User: The target is Sporulation initiation factor Spo0A C-terminal domain-containing protein, from Flavonifractor: MEIAARLRQLGFPSNYVGFPYLACAISLVQTEPEYLYQVFKCLYPAVATAFQTSAACVERDIRTLLCAYWRSGGQPLLQAISPRPLTARPTVSELIALLSGYFQDVGDL

The starting antibody Fv, numbered sequentially along each chain, is: VH: EVQLVESGGGLVQPGGSLRLSCAASGFTSNSDGTHWVRQAPGKGLEWVAYIYPGDDYTSYADSVKGRFTISADTSKNTAYLQMNSLRAEDTAVYYCARYDYEDGDDILYWGQGTLVTVSS VL: DIQMTQSPSSLSASVGDRVTITCRASQSIGNYLAWYQQKPGKAPKLLIYSTDNLLSGVPSRFSGSRSGTDFTLTISSLQPEDFATYYCQQDYDLPYTFGQGTKVEIK

Predicted complex (target, then binder):
Amino acid sequence: MEIAARLRQLGFPSNYVGFPYLACAISLVQTEPEYLYQVFKCLYPAVATAFQTSAACVERDIRTLLCAYWRSGGQPLLQAISPRPLTARPTVSELIALLSGYFQDVGDL
Amino acid sequence: EVQLVESGGGLVQPGGSLRLSCAASGFTSNSDGTHWVRQAPGKGLEWVAYIYPGDDYTSYADSVKGRFTISADTSKNTAYLQMNSLRAEDTAVYYCARYDYEDGDDILYWGQGTLVTVSS
Amino acid sequence: DIQMTQSPSSLSASVGDRVTITCRASQSIGNYLAWYQQKPGKAPKLLIYSTDNLLSGVPSRFSGSRSGTDFTLTISSLQPEDFATYYCQQDYDLPYTFGQGTKVEIK
């Protein structure tokens, strides 16, 4: 199943600019997990190149999507797939790590 | 409600050091990035530094590289600016700023500022 | 770095005047442009974000617009409380750079 379809199944609103950025970031991390150690230096620029934007815009637009998701009832769904308790909204990098791990696991089944 | 409070400013001699703090409250996440912006007396606004705590990414203005270090303690929801080898031209009001979500977009919030005076 | 060229550096105007302030970006920044008002001794106050979105509580006499890399802040009918210094700022890419400022003074 395509990453974008999995994000929609989790309830991420696909009308946000950050939606395709998040899907791309997860795909890149699944191919190259080392991106998670240098997200602002390497991962966000790689996404930015693909969408002809900036690393700062990538992070900001994904954060806006995440904030909307978190406030609109996404917190229990995200907690359900998290390996540890979520006491606050995750950062963008934590979200990408969480989703890339989860999608890899379900994809292997 | 969103609030940012800077502290740690004061009078210091050239070559000296100061550490500024930016305490945040009411933000959606205590791990979002923090900016420092300064304004010399009678002058415009100058961006100084940024930290993204998720991967220890930092960025600095050329005028402060090698002398200033930004850091964060996400457990205290606080960012810091360590200023070493201070020069007279570093005299300014220092503001911290952080984005938070409002009505489908991030809005940049500012603290009240803390004055740093570098004088012989 | 993205340079923001703001003009004019100062202007004198009377209450009721229409005032325009411009900023030009050194490269494309999309709509990632904010306008701030600053009064002496105070922190900058956000007026407009993303080119033309007024922050809640900002009077409707303020508006923003864009043509390519040229951005304009307009005050349709200047009021006594609007005498201040105005800054543009791009938040497209780090470092988030500012225009030099425009001081609006009473004529």

All structures and binding changes here are computed predictions, not measurements.

In the first trial, do heavy S31D and D32P give the target a stronger partner? Heavy Ser31 grazes target Thr91, and heavy Asp32 forms a salt bridge with target Arg89.

Reply: Yes, a stronger one is predicted, and it becomes the reference, the best design so far. Heavy Asp31 takes over the bridge, packs against target Thr91 and hydrogen-bonds to target Val92's backbone, while heavy Pro32 meets target Arg63. These gains probably outweigh placing the new aspartate near negatively charged target Glu59.

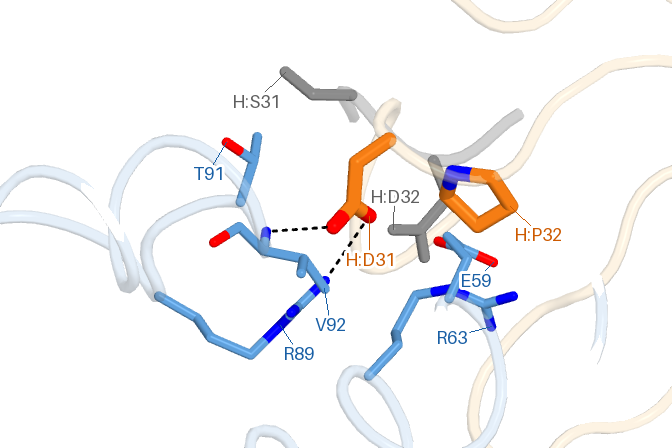
Heavy S31D and D32P, old side chains gray and new orange, with target Glu59, Arg63, Arg89, Thr91 and Val92 in blue. These views use one predicted model apiece and draw its polar contacts as dashes; a bond that most other predictions lack is treated as absent in the text.

User: If we make heavy Y99I and light D93E, do we lose affinity? Heavy Tyr99 brushes target Arg60 and Arg63; light Asp93 rests against target Ser54.

Reply: Yes, predicted affinity falls. Heavy Ile99 grazes only target Arg63, light Glu93 loosens against target Ser54, and heavy Asp31 loses its salt bridge. Part of the cost may therefore be indirect.

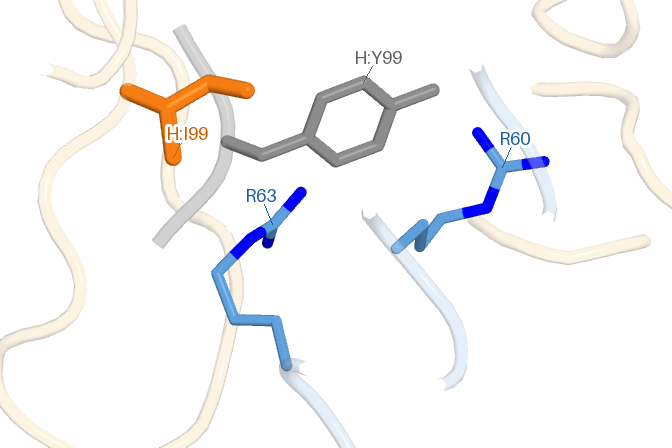
Heavy Y99I with target Arg60 and Arg63.

User: In which direction do heavy Y57F and light L94Q push binding? Both original residues contact target Phe40, and the tyrosine also meets target Lys41.

Reply: Downward, in the prediction. Heavy Phe57 keeps both contacts, but light Gln94 has no steady partner, and heavy Asp31's bridge disappears. Losing leucine's hydrophobic contact may matter, though the missing hydroxyl could too.

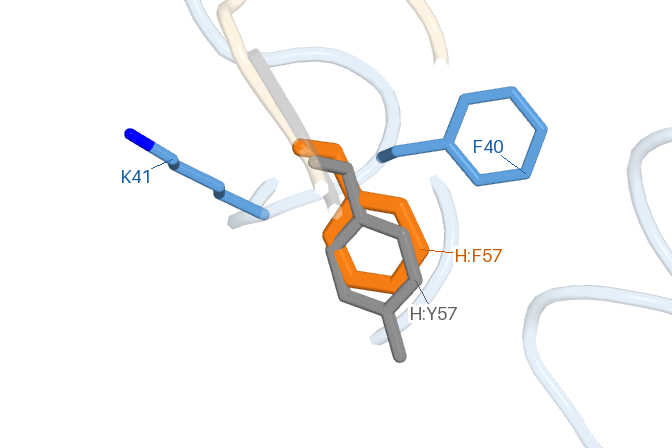
Heavy Y57F with target Phe40 and Lys41.

User: Do heavy D103L and light Y92L make a stronger partner? Heavy Asp103 pairs with target Arg71; light Tyr92 lies against target Thr53, Ser54 and Cys57.

Reply: No, a weaker one is expected. Heavy Leu103 cannot form the salt bridge. Light Leu92 keeps a backbone hydrogen bond to target Ser54 but packs only against target Cys57. Either the lost charge or the reduced packing could be responsible.

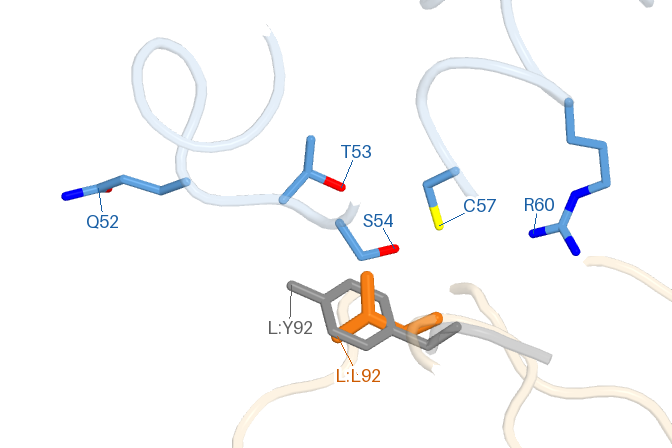
Light Y92L with target Thr53, Ser54 and Cys57.

User: Do we lose affinity with heavy Y52R and Y57L? Heavy Tyr52 touches target Val39, Phe40 and Glu59 and hydrogen-bonds to target Tyr44; heavy Tyr57 covers target Phe40 and Lys41.

Reply: Yes, predicted affinity falls sharply. The antibody cannot be placed reliably, so its new contacts are unknown. Removing two rings plausibly dismantles the aromatic packing around target Phe40.

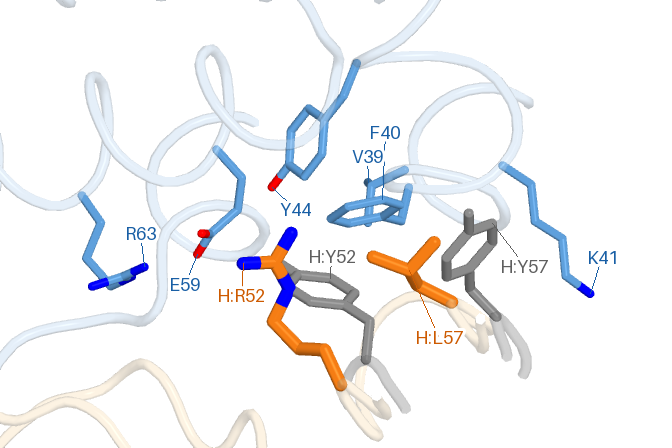
Heavy Y52R and Y57L, overlaid on the reference pose, with target Phe40, Lys41 and Tyr44.

User: Which way do heavy S29Y and D55L push binding? Heavy Ser29 hydrogen-bonds to target Arg89, and heavy Asp55 to the backbone of target Val39 and Phe40.

Reply: Steeply downward, as modelled. Heavy Tyr29 packs against target Cys67 and Arg89, and heavy Leu55 against target Val39, but those hydrogen bonds vanish. Heavy Tyr52 also loses target Tyr44. Leucine's side chain cannot accept hydrogen bonds, so it probably leaves the target loop's backbone unsatisfied.

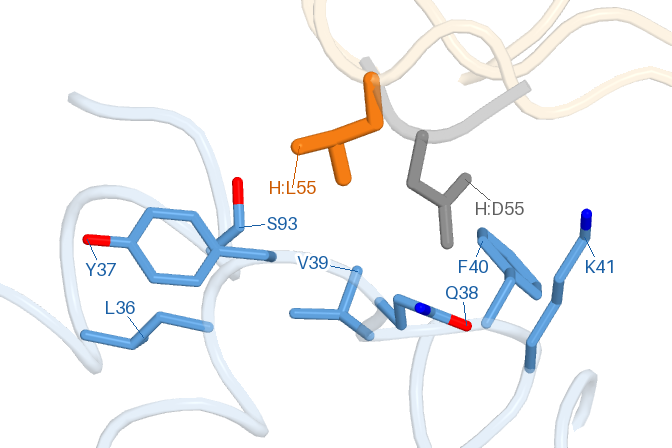
Heavy D55L with target Gln38, Val39, Phe40 and Lys41.

User: Does the target get a stronger partner from heavy D56G and Y101F? Heavy Asp56 has no stable target contact; heavy Tyr101 sits against target Cys67 and Arg71.

Reply: Yes, predicted binding strengthens, making this the reference. Heavy Phe101 lies along the target helix at Arg63, Thr64 and Cys67, while heavy Gly56 has no steady partner and heavy Asp31's bridge is lost. The less polar ring may fit better, or glycine may relax its loop; this trial cannot separate them.

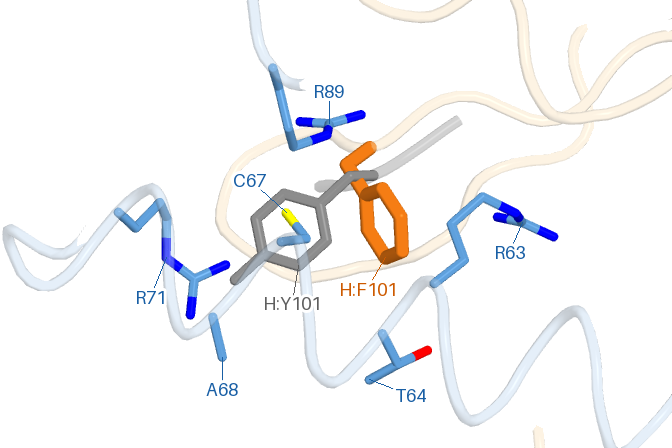
Heavy Y101F with target Arg63, Thr64, Cys67 and Arg71.

User: If we make heavy P32V and light Y96W, does affinity drop? Heavy Pro32 touches target Arg63, and light Tyr96 touches target Ala56.

Reply: No, predicted affinity rises, and both substitutions join the reference. Heavy Val32 keeps its contact, while light Trp96 has no steady one. Heavy Ser29 and Asp31 regain target Arg89, and heavy Tyr99 settles against target Arg60. The benefit may come from repositioning neighbours.

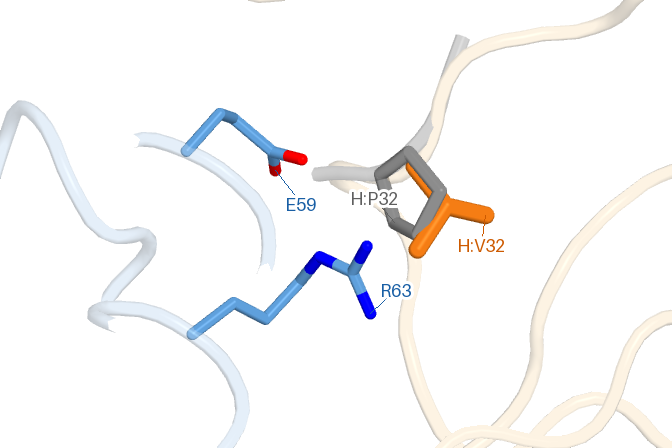
Heavy P32V with target Glu59 and Arg63.

User: Where do heavy D55Y and light Y32R send binding? Heavy Asp55 now hydrogen-bonds to the backbone of target Val39, Phe40 and Lys41. Light Tyr32 touches target Cys57 and hydrogen-bonds to target Asp61.

Reply: Far downward, by prediction, with no dependable structure. Tyrosine may be too bulky to replace aspartate against the backbone, and arginine adds positive charge facing an arginine-rich surface.

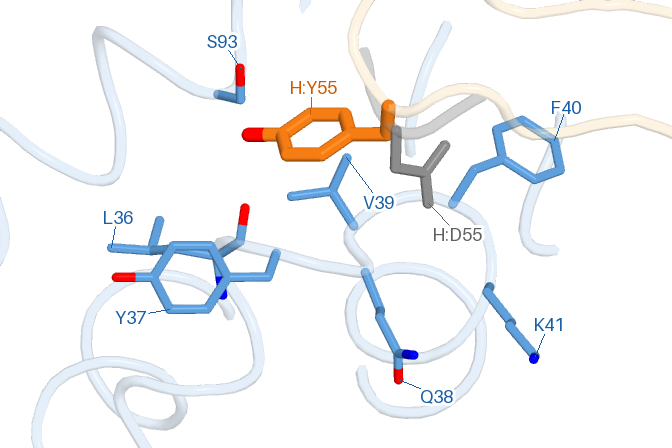
Heavy D55Y, overlaid on the reference pose, with target Val39, Phe40 and Lys41.

User: Do heavy Y99F and D106A yield a stronger partner? Heavy Tyr99 leans on target Arg60; heavy Asp106 forms salt bridges with target Arg60 and Arg63.

Reply: No, a much weaker one is predicted, and its placement is uncertain. Losing a carboxylate that serves two arginines seems costlier than losing a hydroxyl, but neither substitution is tested alone.

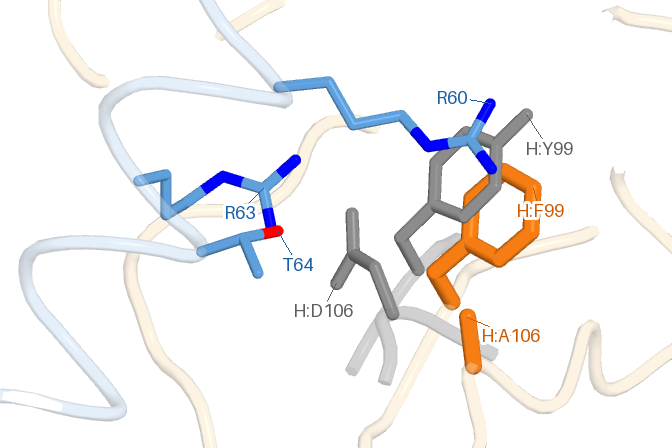
Heavy D106A and Y99F, overlaid on the reference pose, with target Arg60, Arg63 and Thr64.

User: Do heavy Y50S and D106E cost affinity? Heavy Tyr50 contacts target Phe40, and heavy Asp106 bridges target Arg60 and Arg63.

Reply: Yes, computed affinity drops steeply, leaving no trustworthy contacts to read. Serine removes an aromatic surface, while glutamate keeps the charge but may carry it too far out.

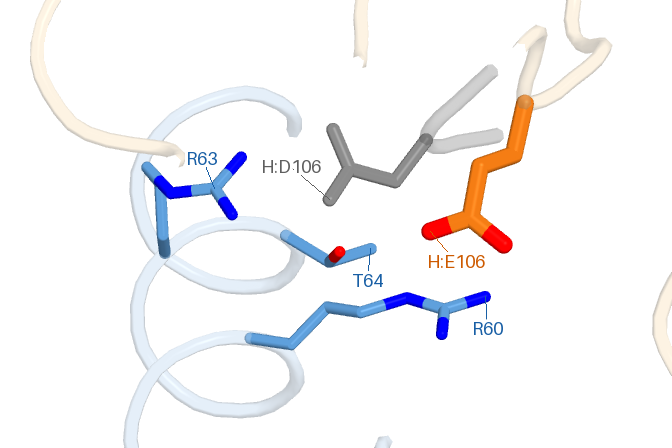
Heavy D106E, overlaid on the reference pose, with target Arg60, Arg63 and Thr64.

User: In which direction do heavy Y57I and light D91W move binding? Heavy Tyr57 covers target Phe40 and Lys41; light Asp91 forms a salt bridge with target Arg60.

Reply: Strongly downward, in the model, and no convincing complex emerges. Isoleucine lacks tyrosine's flat face, and tryptophan replaces a charge partner with bulk, so both patches may suffer.

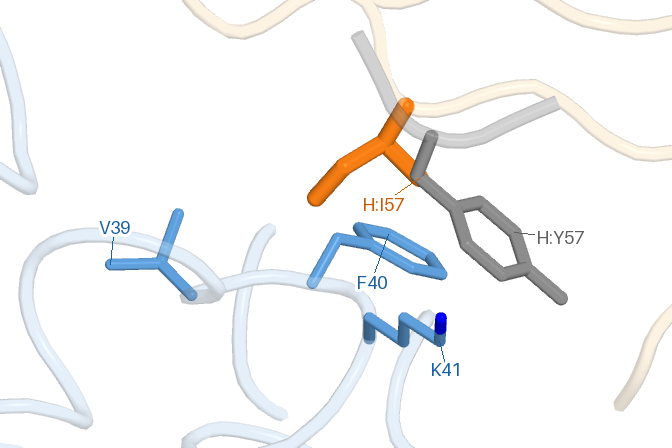
Heavy Y57I, overlaid on the reference pose, with target Val39, Phe40 and Lys41.

User: Is the antibody a stronger partner with heavy D31H and D55L? Heavy Asp31 engages target Arg89, Thr91 and Val92; heavy Asp55 holds the target backbone from Val39 to Lys41.

Reply: No, it is predicted to be far weaker, with its position unresolved. Both substitutions remove carboxylates that hydrogen-bond to the target backbone, probably releasing two anchors at once.

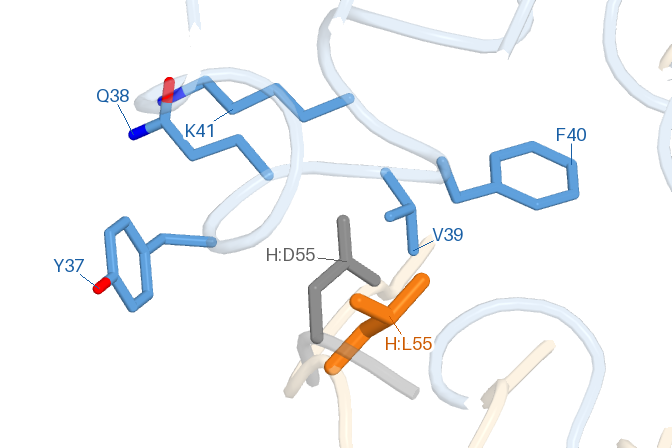
Heavy D55L, overlaid on the reference pose, with target Val39, Phe40 and Lys41.

User: If we make heavy D55Y and D106R, is affinity lost? Heavy Asp55 grips that same backbone stretch, and heavy Asp106 pairs with target Arg60 and Arg63.

Reply: Yes, a large loss is expected. No reliable arrangement is found, but arginine would presumably repel the two target arginines, while tyrosine is unlikely to reproduce aspartate's hydrogen bonds.

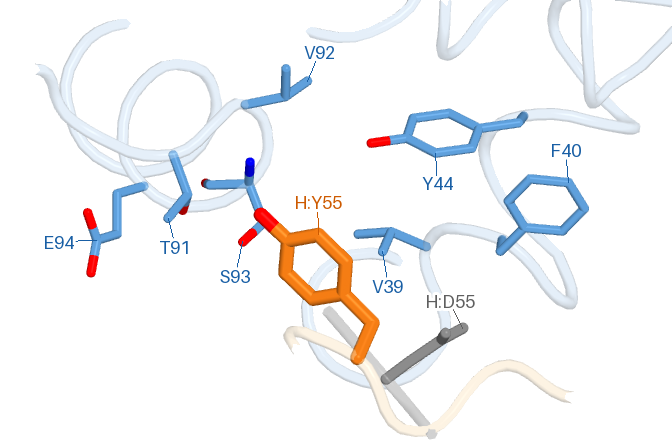
Heavy D55Y, overlaid on the reference pose, with target Val39, Phe40 and Tyr44.

User: Which way does binding go with heavy Y52N and Y57S? Between them, these tyrosines touch target Val39, Phe40, Lys41, Tyr44 and Glu59.

Reply: Sharply downward, as computed. Heavy Asn52 retains only target Phe40, which heavy Ser57 merely skims. Heavy Asp31 and Asp55 each lose a hydrogen bond to the target backbone, suggesting that the rings both cover this patch and steady neighbouring contacts.

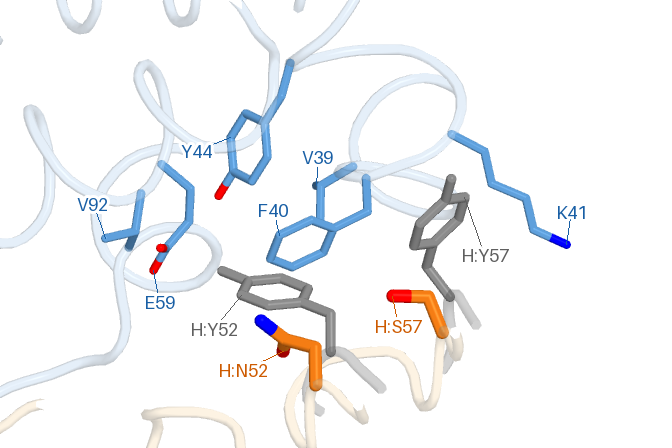
Heavy Y52N and Y57S with target Val39, Phe40, Lys41, Tyr44 and Glu59.

User: Do heavy Y57D and light D93Y give the target a stronger partner? Heavy Tyr57 lies on target Phe40 and Lys41, and light Asp93 on target Ser54.

Reply: No, a far weaker one is predicted, without a credible binding geometry. Aspartate is probably a poor neighbour for the hydrophobic ring of target Phe40, and the new tyrosine may crowd target Ser54.

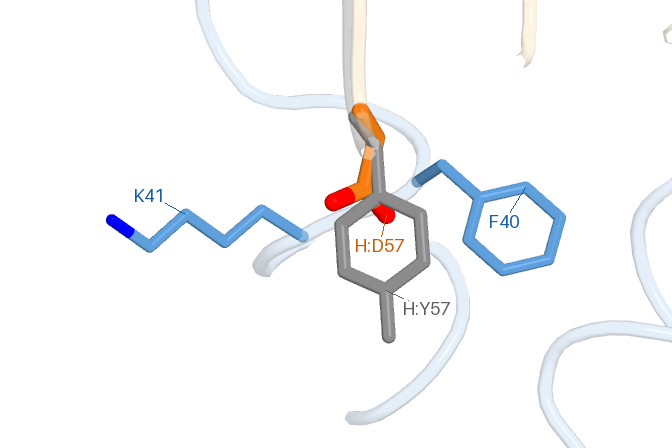
Heavy Y57D, overlaid on the reference pose, with target Phe40 and Lys41.

User: Do we lose affinity with heavy Y52W and Y99S? Heavy Tyr52 nestles among target Val39, Phe40, Tyr44 and Glu59; heavy Tyr99 meets target Arg60.

Reply: Yes, modelled affinity falls greatly, and the new contacts cannot be assigned. Tryptophan is aromatic but larger and lacks the hydroxyl, so it may not fit. Serine may also leave target Arg60 less supported.

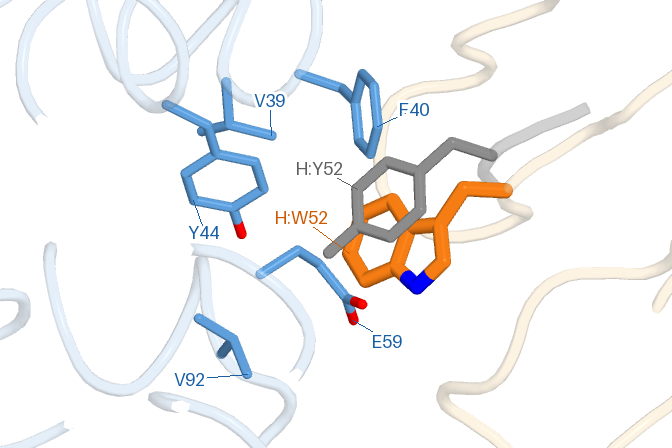
Heavy Y52W, overlaid on the reference pose, with target Val39, Phe40, Tyr44 and Glu59.

User: In which direction do heavy S29E and D31N push binding? Both original residues engage target Arg89, and the aspartate also contacts target Thr91 and Val92.

Reply: Downward, according to the prediction. Heavy Glu29 forms a salt bridge with target Arg89, but heavy Asn31 keeps only target Thr91, and heavy Asp106 loses its bridge to target Arg60. Relocating the charge apparently fails to replace an aspartate that also holds the target backbone.

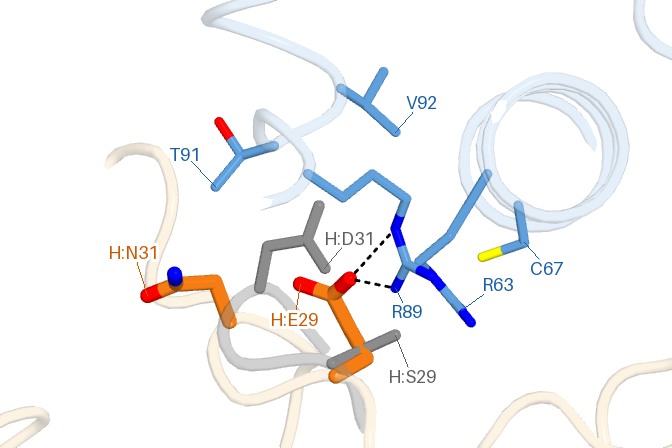
Heavy D31N and S29E with target Arg89, Thr91 and Val92.

User: Which design is best overall, and what does this target want?

Reply: The reference from the eighth trial is predicted to bind far better than the start, with a confidently modelled interface. It carries heavy S31D, D32V (by way of proline), D56G and Y101F, plus light Y96W: VH: EVQLVESGGGLVQPGGSLRLSCAASGFTSNDVGTHWVRQAPGKGLEWVAYIYPGDGYTSYADSVKGRFTISADTSKNTAYLQMNSLRAEDTAVYYCARYDFEDGDDILYWGQGTLVTVSS VL: DIQMTQSPSSLSASVGDRVTITCRASQSIGNYLAWYQQKPGKAPKLLIYSTDNLLSGVPSRFSGSRSGTDFTLTISSLQPEDFATYYCQQDYDLPWTFGQGTKVEIK

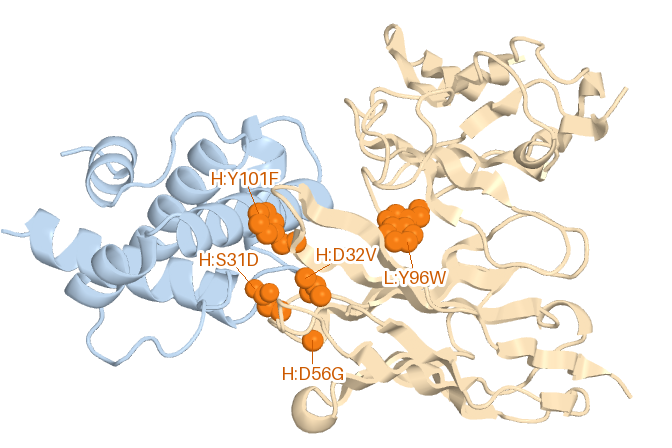
The whole final complex, target pale blue and binder pale orange, with side chains that differ from the start as orange spheres.

The predictions favor short acidic side chains at four sites: heavy Asp31 for target Arg89 and the Val92 backbone, heavy Asp55 for the target backbone from Val39 to Lys41, heavy Asp106 for target Arg60 and Arg63, and light Asp91 for target Arg60.

They also favor aromatic packing: heavy Tyr50, Tyr52 and Tyr57 around target Phe40, heavy Tyr99 and Phe101 along the target helix from Arg60 to Arg71, and light Tyr32 and Tyr92 beside target Cys57. A compact nonpolar residue at heavy position 32 appears to suit target Arg63.

They disfavor shrinking or charging the rings around target Phe40, and replacing the anchoring aspartates with hydrophobic, bulky or positive residues. Even conservative swaps appear among the predicted losses, though every trial pairs two substitutions, so each single-position preference remains an inference.